# Mutating a nanobody against an actinomycete ABM domain protein

The target was an ABM domain-containing protein from Actinomycetes, possibly a single domain of it: MFIFIDRMTVTGDLADYQRIIGRISEHMAAQPGFRTHRLYRNSKNPLEYVEIAEWENADLHKQATGQPGFREPLGELLKHATVEFATYEQVSGHDAAEVTR

The starting binder was a nanobody: QVQLVESGGGMVQPGGSLRLSCAASGFTIKDYFLSWVRRAPGKGPEWVSTIFEDGDVINYADSVKGRFTISRDNAKNTLYLQMNSLKPEDTALYYCAAQSYTPAETHWGQGTQVTVSS

The two are predicted to dock like this:
């Protein structure tokens, strides 16, 4: 499993950022090898976002990032945010075993 | 040991031209998309342009479109920015960045100063 984490700092219009990142996420979710993604916002800095994405493997992720459906909206995103990437390996994990409320 | 070093900045009169270089060492740029970002006095970072591994250019910031040209020379391991018809509002510290999605990496230079004034 390939874990991709990016940190974005919004520098332009926040509503435009949200629209563009949504377009990218919808495109990537339809690509071969996509597993999950979650987008988080810093609770004390509403301009800072973290995306955590899980992919079957690195090659399928690389193929998805080479497509026009990613590259075109990336160009618009860069007008509204800076983006920093990192790759992670899962060390451990737990899922809830019981229902809470 | 990974390093990006910008050069070619300086003081120039309005209407002038400069060519910025960003030389990479400790890695090869051929598998990276490359960007120029600038920070004007008292302002946050502003994206200028990005060029992909294959030489495809996404776009330019509206404020520089038609005046600036991004290019890369993989054989020299160097990114360039040709800046023509310079304006006082182009005064900024210009940074280069090299980024890859797989593996996910980002490398920044330290910046080169461009000052446009009479």

Its CDR3 lay across the target's helices and strands, with Y101 among nonpolar target residues including F70, L74 and F85. In CDR2, E53 and D54 formed salt bridges with target R71, while framework W47 rested against target L78 and K79.

All structures and binding changes came from a computational model's assessment of each variant, not from measurement. Numbering is sequential along each chain and follows no antibody scheme. Each design was made from, and compared with, the best design so far.

## D56->W

In CDR2, D56 only grazed target R71. Tryptophan was predicted to leave stability about the same and was not kept. Its ring reached target P68 and R71, apparently without net benefit.

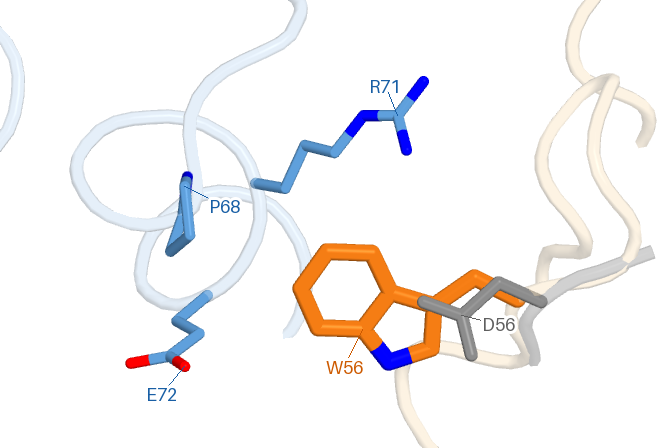
D56->W beside target P68, R71 and E72, with the old side chain gray, the new one orange and target residues blue. Throughout, dashed lines are the polar contacts of just the one model drawn; only those that persist from model to model count as bonds in the text.

## F33->Y, T102->K and A104->T

F33 in CDR1 touched target F85. In CDR3, T102 met target A58 and K62 and hydrogen-bonded to H61, while A104 lay against target F4 and F85 through T87. The combination was predicted to destabilize the complex. No reliable pose emerged, leaving the cause open.

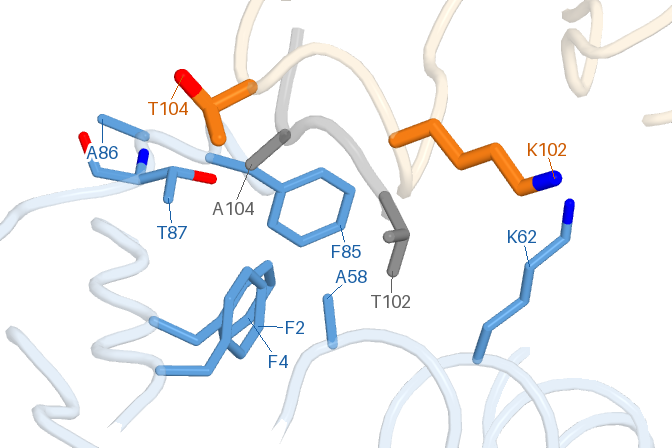
A104->T and T102->K, overlaid on the earlier pose, near target F4, K62 and F85.

## Y101->F and P103->D

In CDR3, Y101 contacted target F4, H61, T65, F70, L74 and F85, whereas P103 brushed target T87. This pair was predicted to stabilize the complex and was carried forward. F101 kept all those partners except L74, and D103 remained peripheral. Shedding a hydroxyl may suit such nonpolar surroundings, but neither mutation was tested alone.

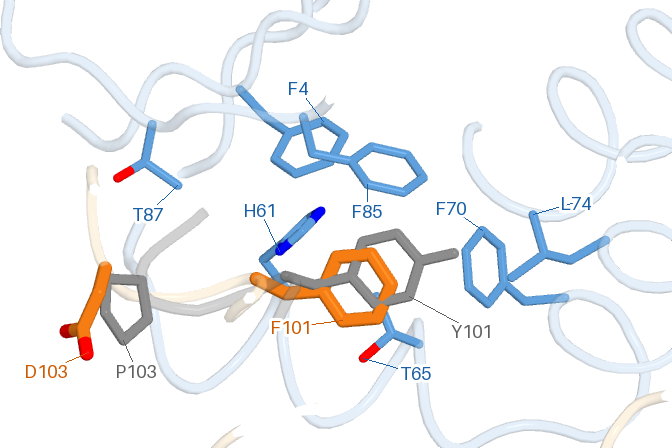
Y101->F and P103->D near target F70, F85 and T87.

## Q99->L

Q99 in CDR3 rested on target F85. Leucine improved predicted stability and was retained. The pose shifted, placing L99 against target L78 and V83 and moving binder F33 from target F85 to L74. A hydrophobic side chain probably matched these aliphatic neighbors better than an amide.

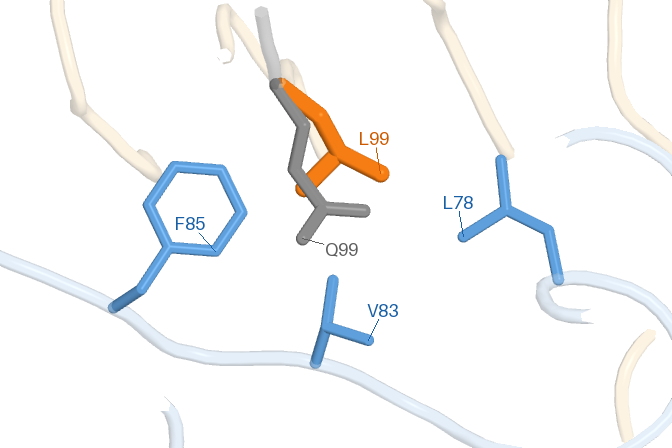
Q99->L near target L78, V83 and F85, with the old binder overlaid on the new pose.

## T106->S

T106 in CDR3 touched target E84 and F85 and hydrogen-bonded to the latter's backbone. Serine was predicted to stabilize the complex greatly, giving a new best design so far. It preserved both interactions with F85, while binder P45, L99 and T102 gained contacts with target T9, F85 and T65, respectively. Losing a methyl group may have let the surfaces settle closer.

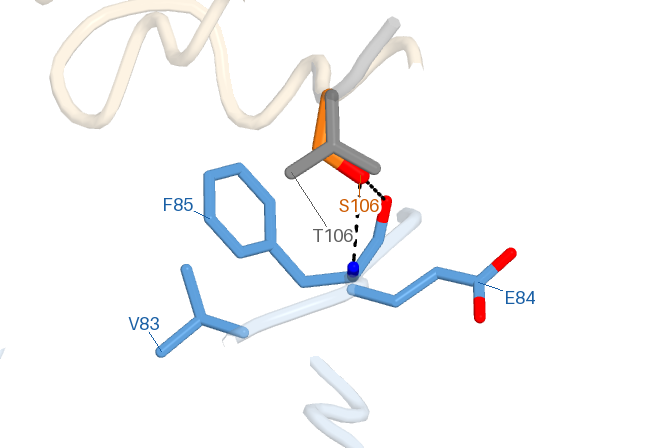
T106->S beside target V83, E84 and F85.

## F52->H

F52 in CDR2 lay against target R71 and G75. Histidine was predicted to be strongly destabilizing. It scarcely reached G75, and binder W47 lost target L78. The smaller, more polar ring probably covered this helical surface poorly.

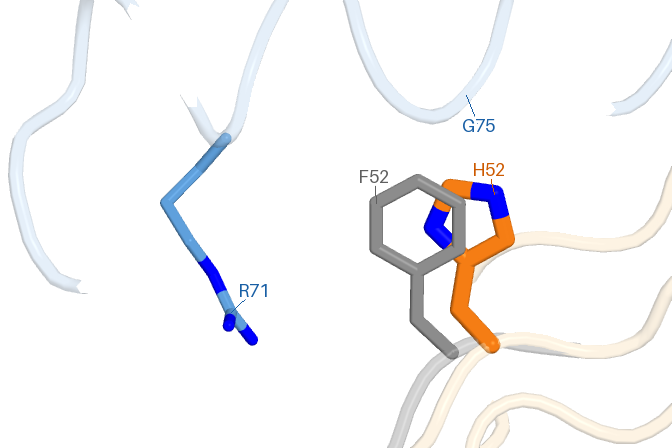
F52->H beside target R71 and G75.

## D103->E

By now, D103 in CDR3 formed a salt bridge with target K62. Predicted stability hardly changed with glutamate, so aspartate stayed. The bridge persisted, suggesting that either length of acid could serve.

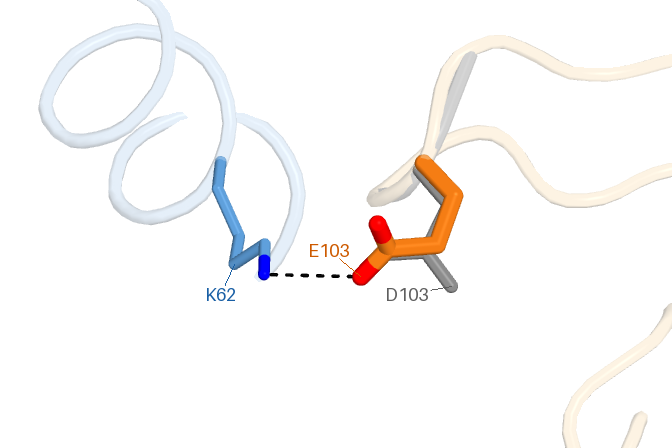
D103->E beside target K62.

## S106->F

Binder S106 hydrogen-bonded to the backbone of target F85. Phenylalanine brought a large predicted destabilization. It touched target E84 and F85 but had no hydroxyl for that bond, and framework W108 lost its own bond to the backbone of target V83. The ring's bulk probably disturbed the fit along the strand.

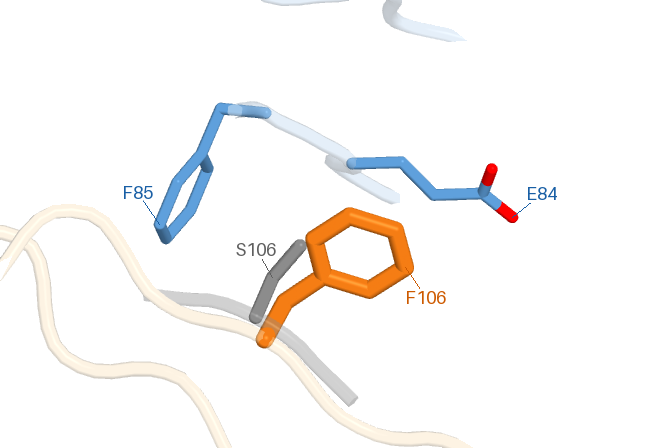
S106->F beside target E84 and F85.

## F52->Q, D56->F and S106->F

Binder F52 covered target R71 and G75, binder D56 now paired with that arginine, and S106 bonded to target F85. Replacing all three was predicted to destabilize the complex severely. The pose was uncertain, though S106->F had already been costly alone.

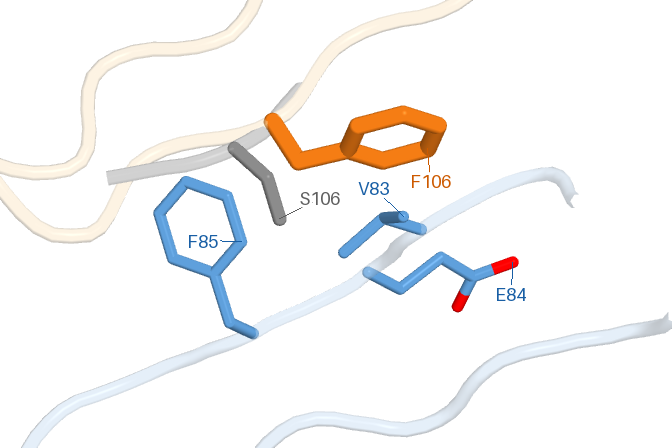
S106->F with target V83, E84 and F85.

## N59->D and D103->Y

N59 in CDR2 touched target K79, and binder D103 paired with target K62. Predicted stability fell. D59 gained a salt bridge to K79, but Y103 found no lasting partner, so the new bridge may not have repaid the lost one.

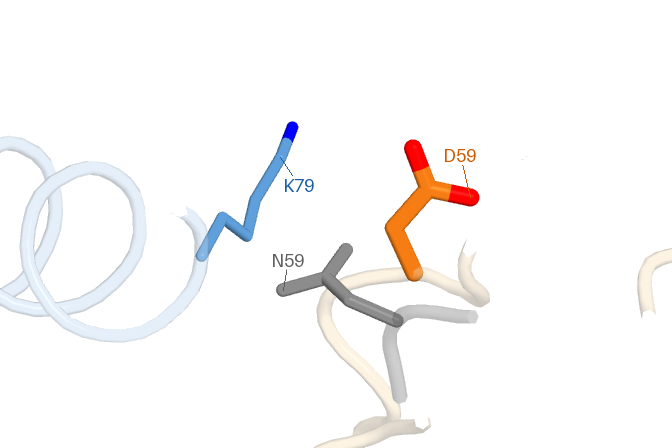
N59->D beside target K79.

## T50->E, F52->Y and E105->L

In CDR2, T50 grazed target L78 and F52 covered target R71 and G75; E105 in CDR3 brushed target F85. The mutations were predicted to destabilize the complex markedly. E50 reached target K79, Y52 hydrogen-bonded to the backbone of target G75, and L105 stayed marginal. Binder F33 and W47 lost target L74 and L78, respectively, perhaps outweighing the gains.

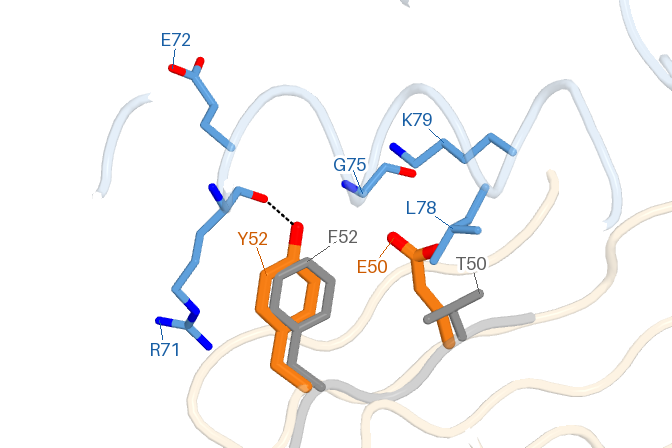
F52->Y and T50->E near target R71, G75, L78 and K79.

## E105->Y and S106->P

Binder E105 skimmed target F85, whose backbone bonded to binder S106. A large loss of stability was predicted. Y105 met target A86 and P106 met target E84, but the hydrogen bond vanished, along with framework contacts to target T9 and T11. Proline's inability to donate that bond may have contributed.

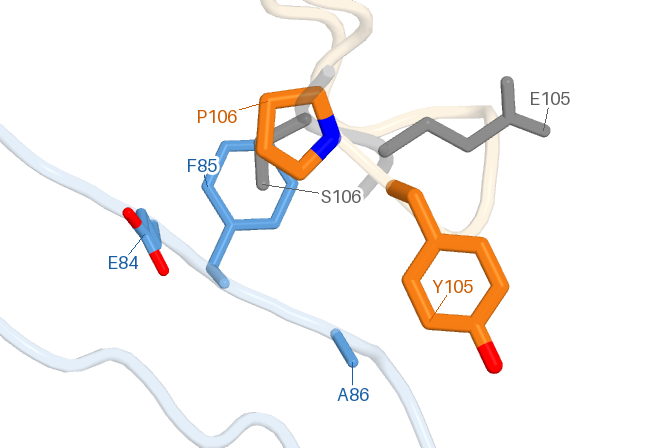
S106->P and E105->Y beside target E84, F85 and A86.

## N59->D, L99->R and D103->S

Binder N59 touched target K79, L99 nestled among target L78, V83 and F85, and D103 paired with target K62. This design was predicted to destabilize the complex sharply. In a shifted pose, D59 bridged to K79, R99 bonded to the V83 backbone, and S103 lost the K62 bridge. Placing a charge at a hydrophobic patch was one plausible cost.

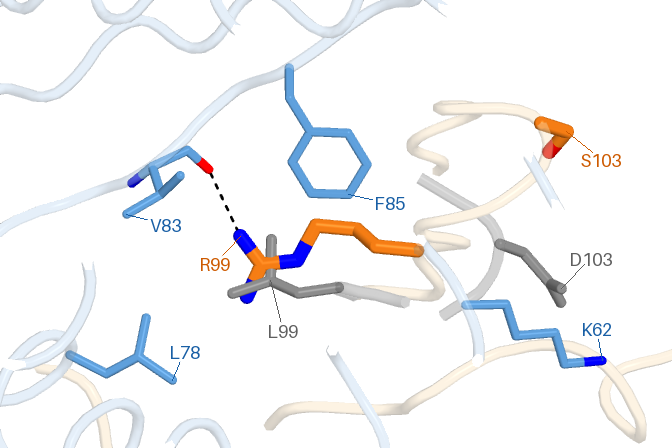
L99->R and D103->S near target K62, L78, V83 and F85.

## T50->A

T50 in CDR2 made only glancing contact with target L78. Alanine lowered predicted stability steeply. It had no steady partner, binder F52 lost target G75, and binder L99 lost target L78 and V83. Threonine may therefore have supported the side chains that did the packing.

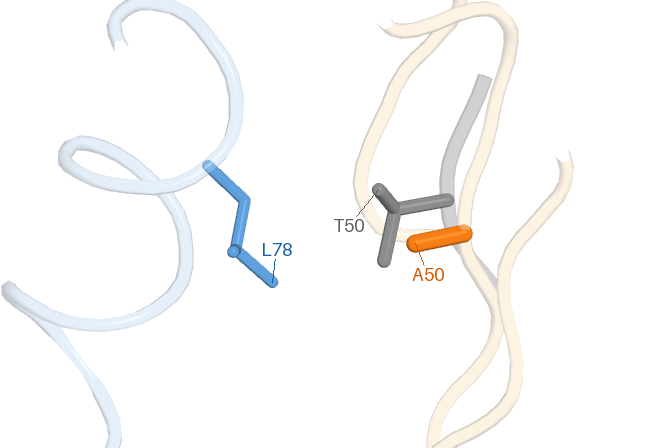
T50->A beside target L78.

## E105->Q

E105 in CDR3 lightly touched target F85. Glutamine was predicted to be roughly neutral and was not adopted. The contact stayed faint, suggesting that the charge mattered little.

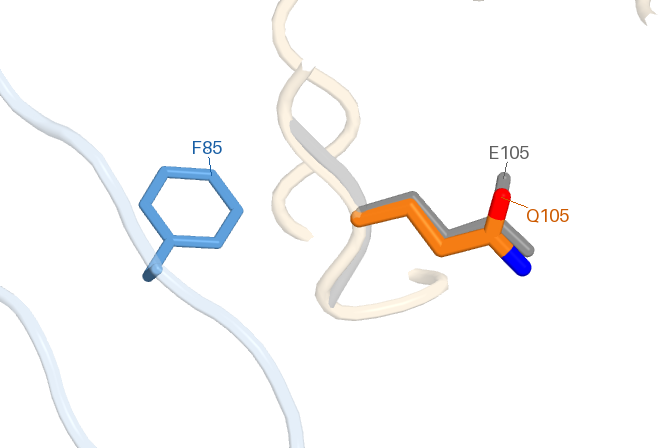
E105->Q beside target F85.

## F52->S and E53->D

In CDR2, F52 lay over target R71 and G75, and E53 paired with the same arginine. Together the mutations were predicted to destabilize the complex. D53 kept the salt bridge while S52 made no lasting contact, making the missing ring the likelier cause.

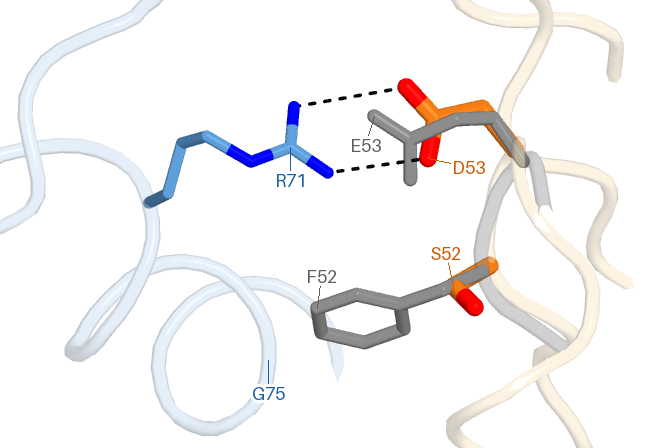
E53->D and F52->S beside target R71 and G75.

## F101->T and S106->G

Binder F101 sat against target F70, L74 and F85, and binder S106 bonded to the F85 backbone. The prediction was a much less stable complex. No dependable pose was found, although removing both an aromatic anchor and a bonding hydroxyl could explain the loss.

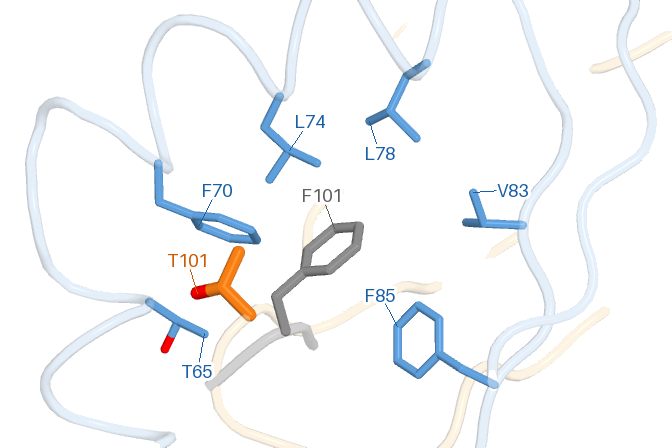
F101->T, overlaid on the earlier pose, near target F70, L74 and F85.

## E53->M

E53 in CDR2 formed a salt bridge with target R71. Methionine was predicted to be destabilizing. It hardly reached the arginine, consistent with a need for negative charge here.

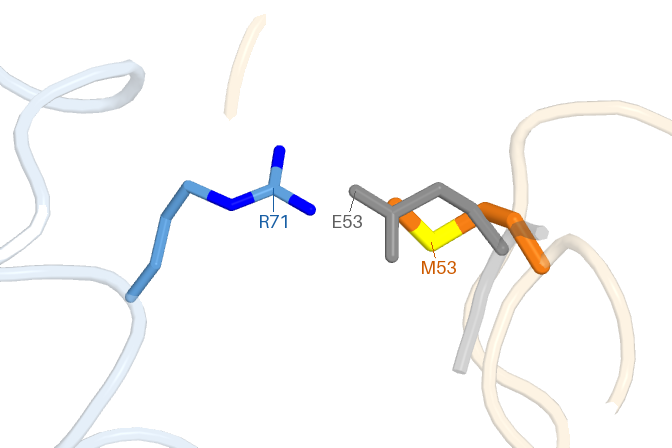
E53->M beside target R71.

## F33->I, T102->G and A104->G

F33 in CDR1 contacted target L74; in CDR3, T102 met target K62 and T65, and A104 met target F4. These mutations were predicted to stabilize the complex and were kept. All three new residues touched the target only lightly, so the contacts did not explain the gain. Glycine may have eased the loop's fit, but no mutation was isolated.

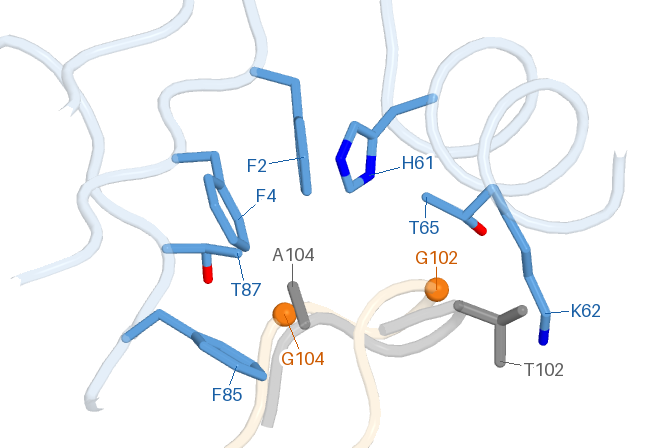
A104->G and T102->G near target F4, K62, T65 and F85.

## The final design and what the target favors

That last design was the best overall: QVQLVESGGGMVQPGGSLRLSCAASGFTIKDYILSWVRRAPGKGPEWVSTIFEDGDVINYADSVKGRFTISRDNAKNTLYLQMNSLKPEDTALYYCAALSFGDGESHWGQGTQVTVSS

It carried F33->I, Q99->L, Y101->F, T102->G, P103->D, A104->G and T106->S. Its interface was modelled with confidence, and the complex was predicted to be far more stable than at the start.

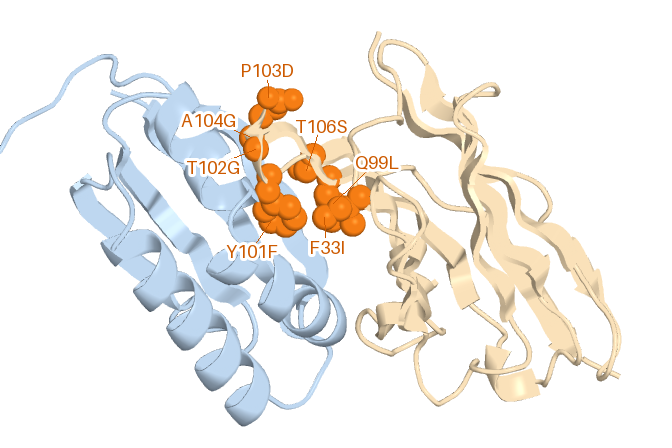
The final complex, with the target pale blue, the binder pale orange and mutated side chains as orange spheres.

The predictions favored a hydrophobic center, with binder L99 against target L78, V83 and F85 and binder F101 against target T65, F70, L74 and F85. Alongside it, a small hydroxyl-bearing residue, S106, and framework W108 hydrogen-bonded to the target backbone at F85 and V83. Framework V37, P45 and W47 extended the packing, and binder F52 supplied a nonpolar ring over target R71 and G75. Acids at binder positions 53 and 103 complemented target R71 and K62.

The predictions disfavored bulk at binder position 106, histidine at 52, an uncharged replacement for E53, and trimming T50 despite its slight contact. Combinations that put a charge at 99 or removed the ring at 101 also fared badly, whereas single mutations at 56 and 105 made little difference.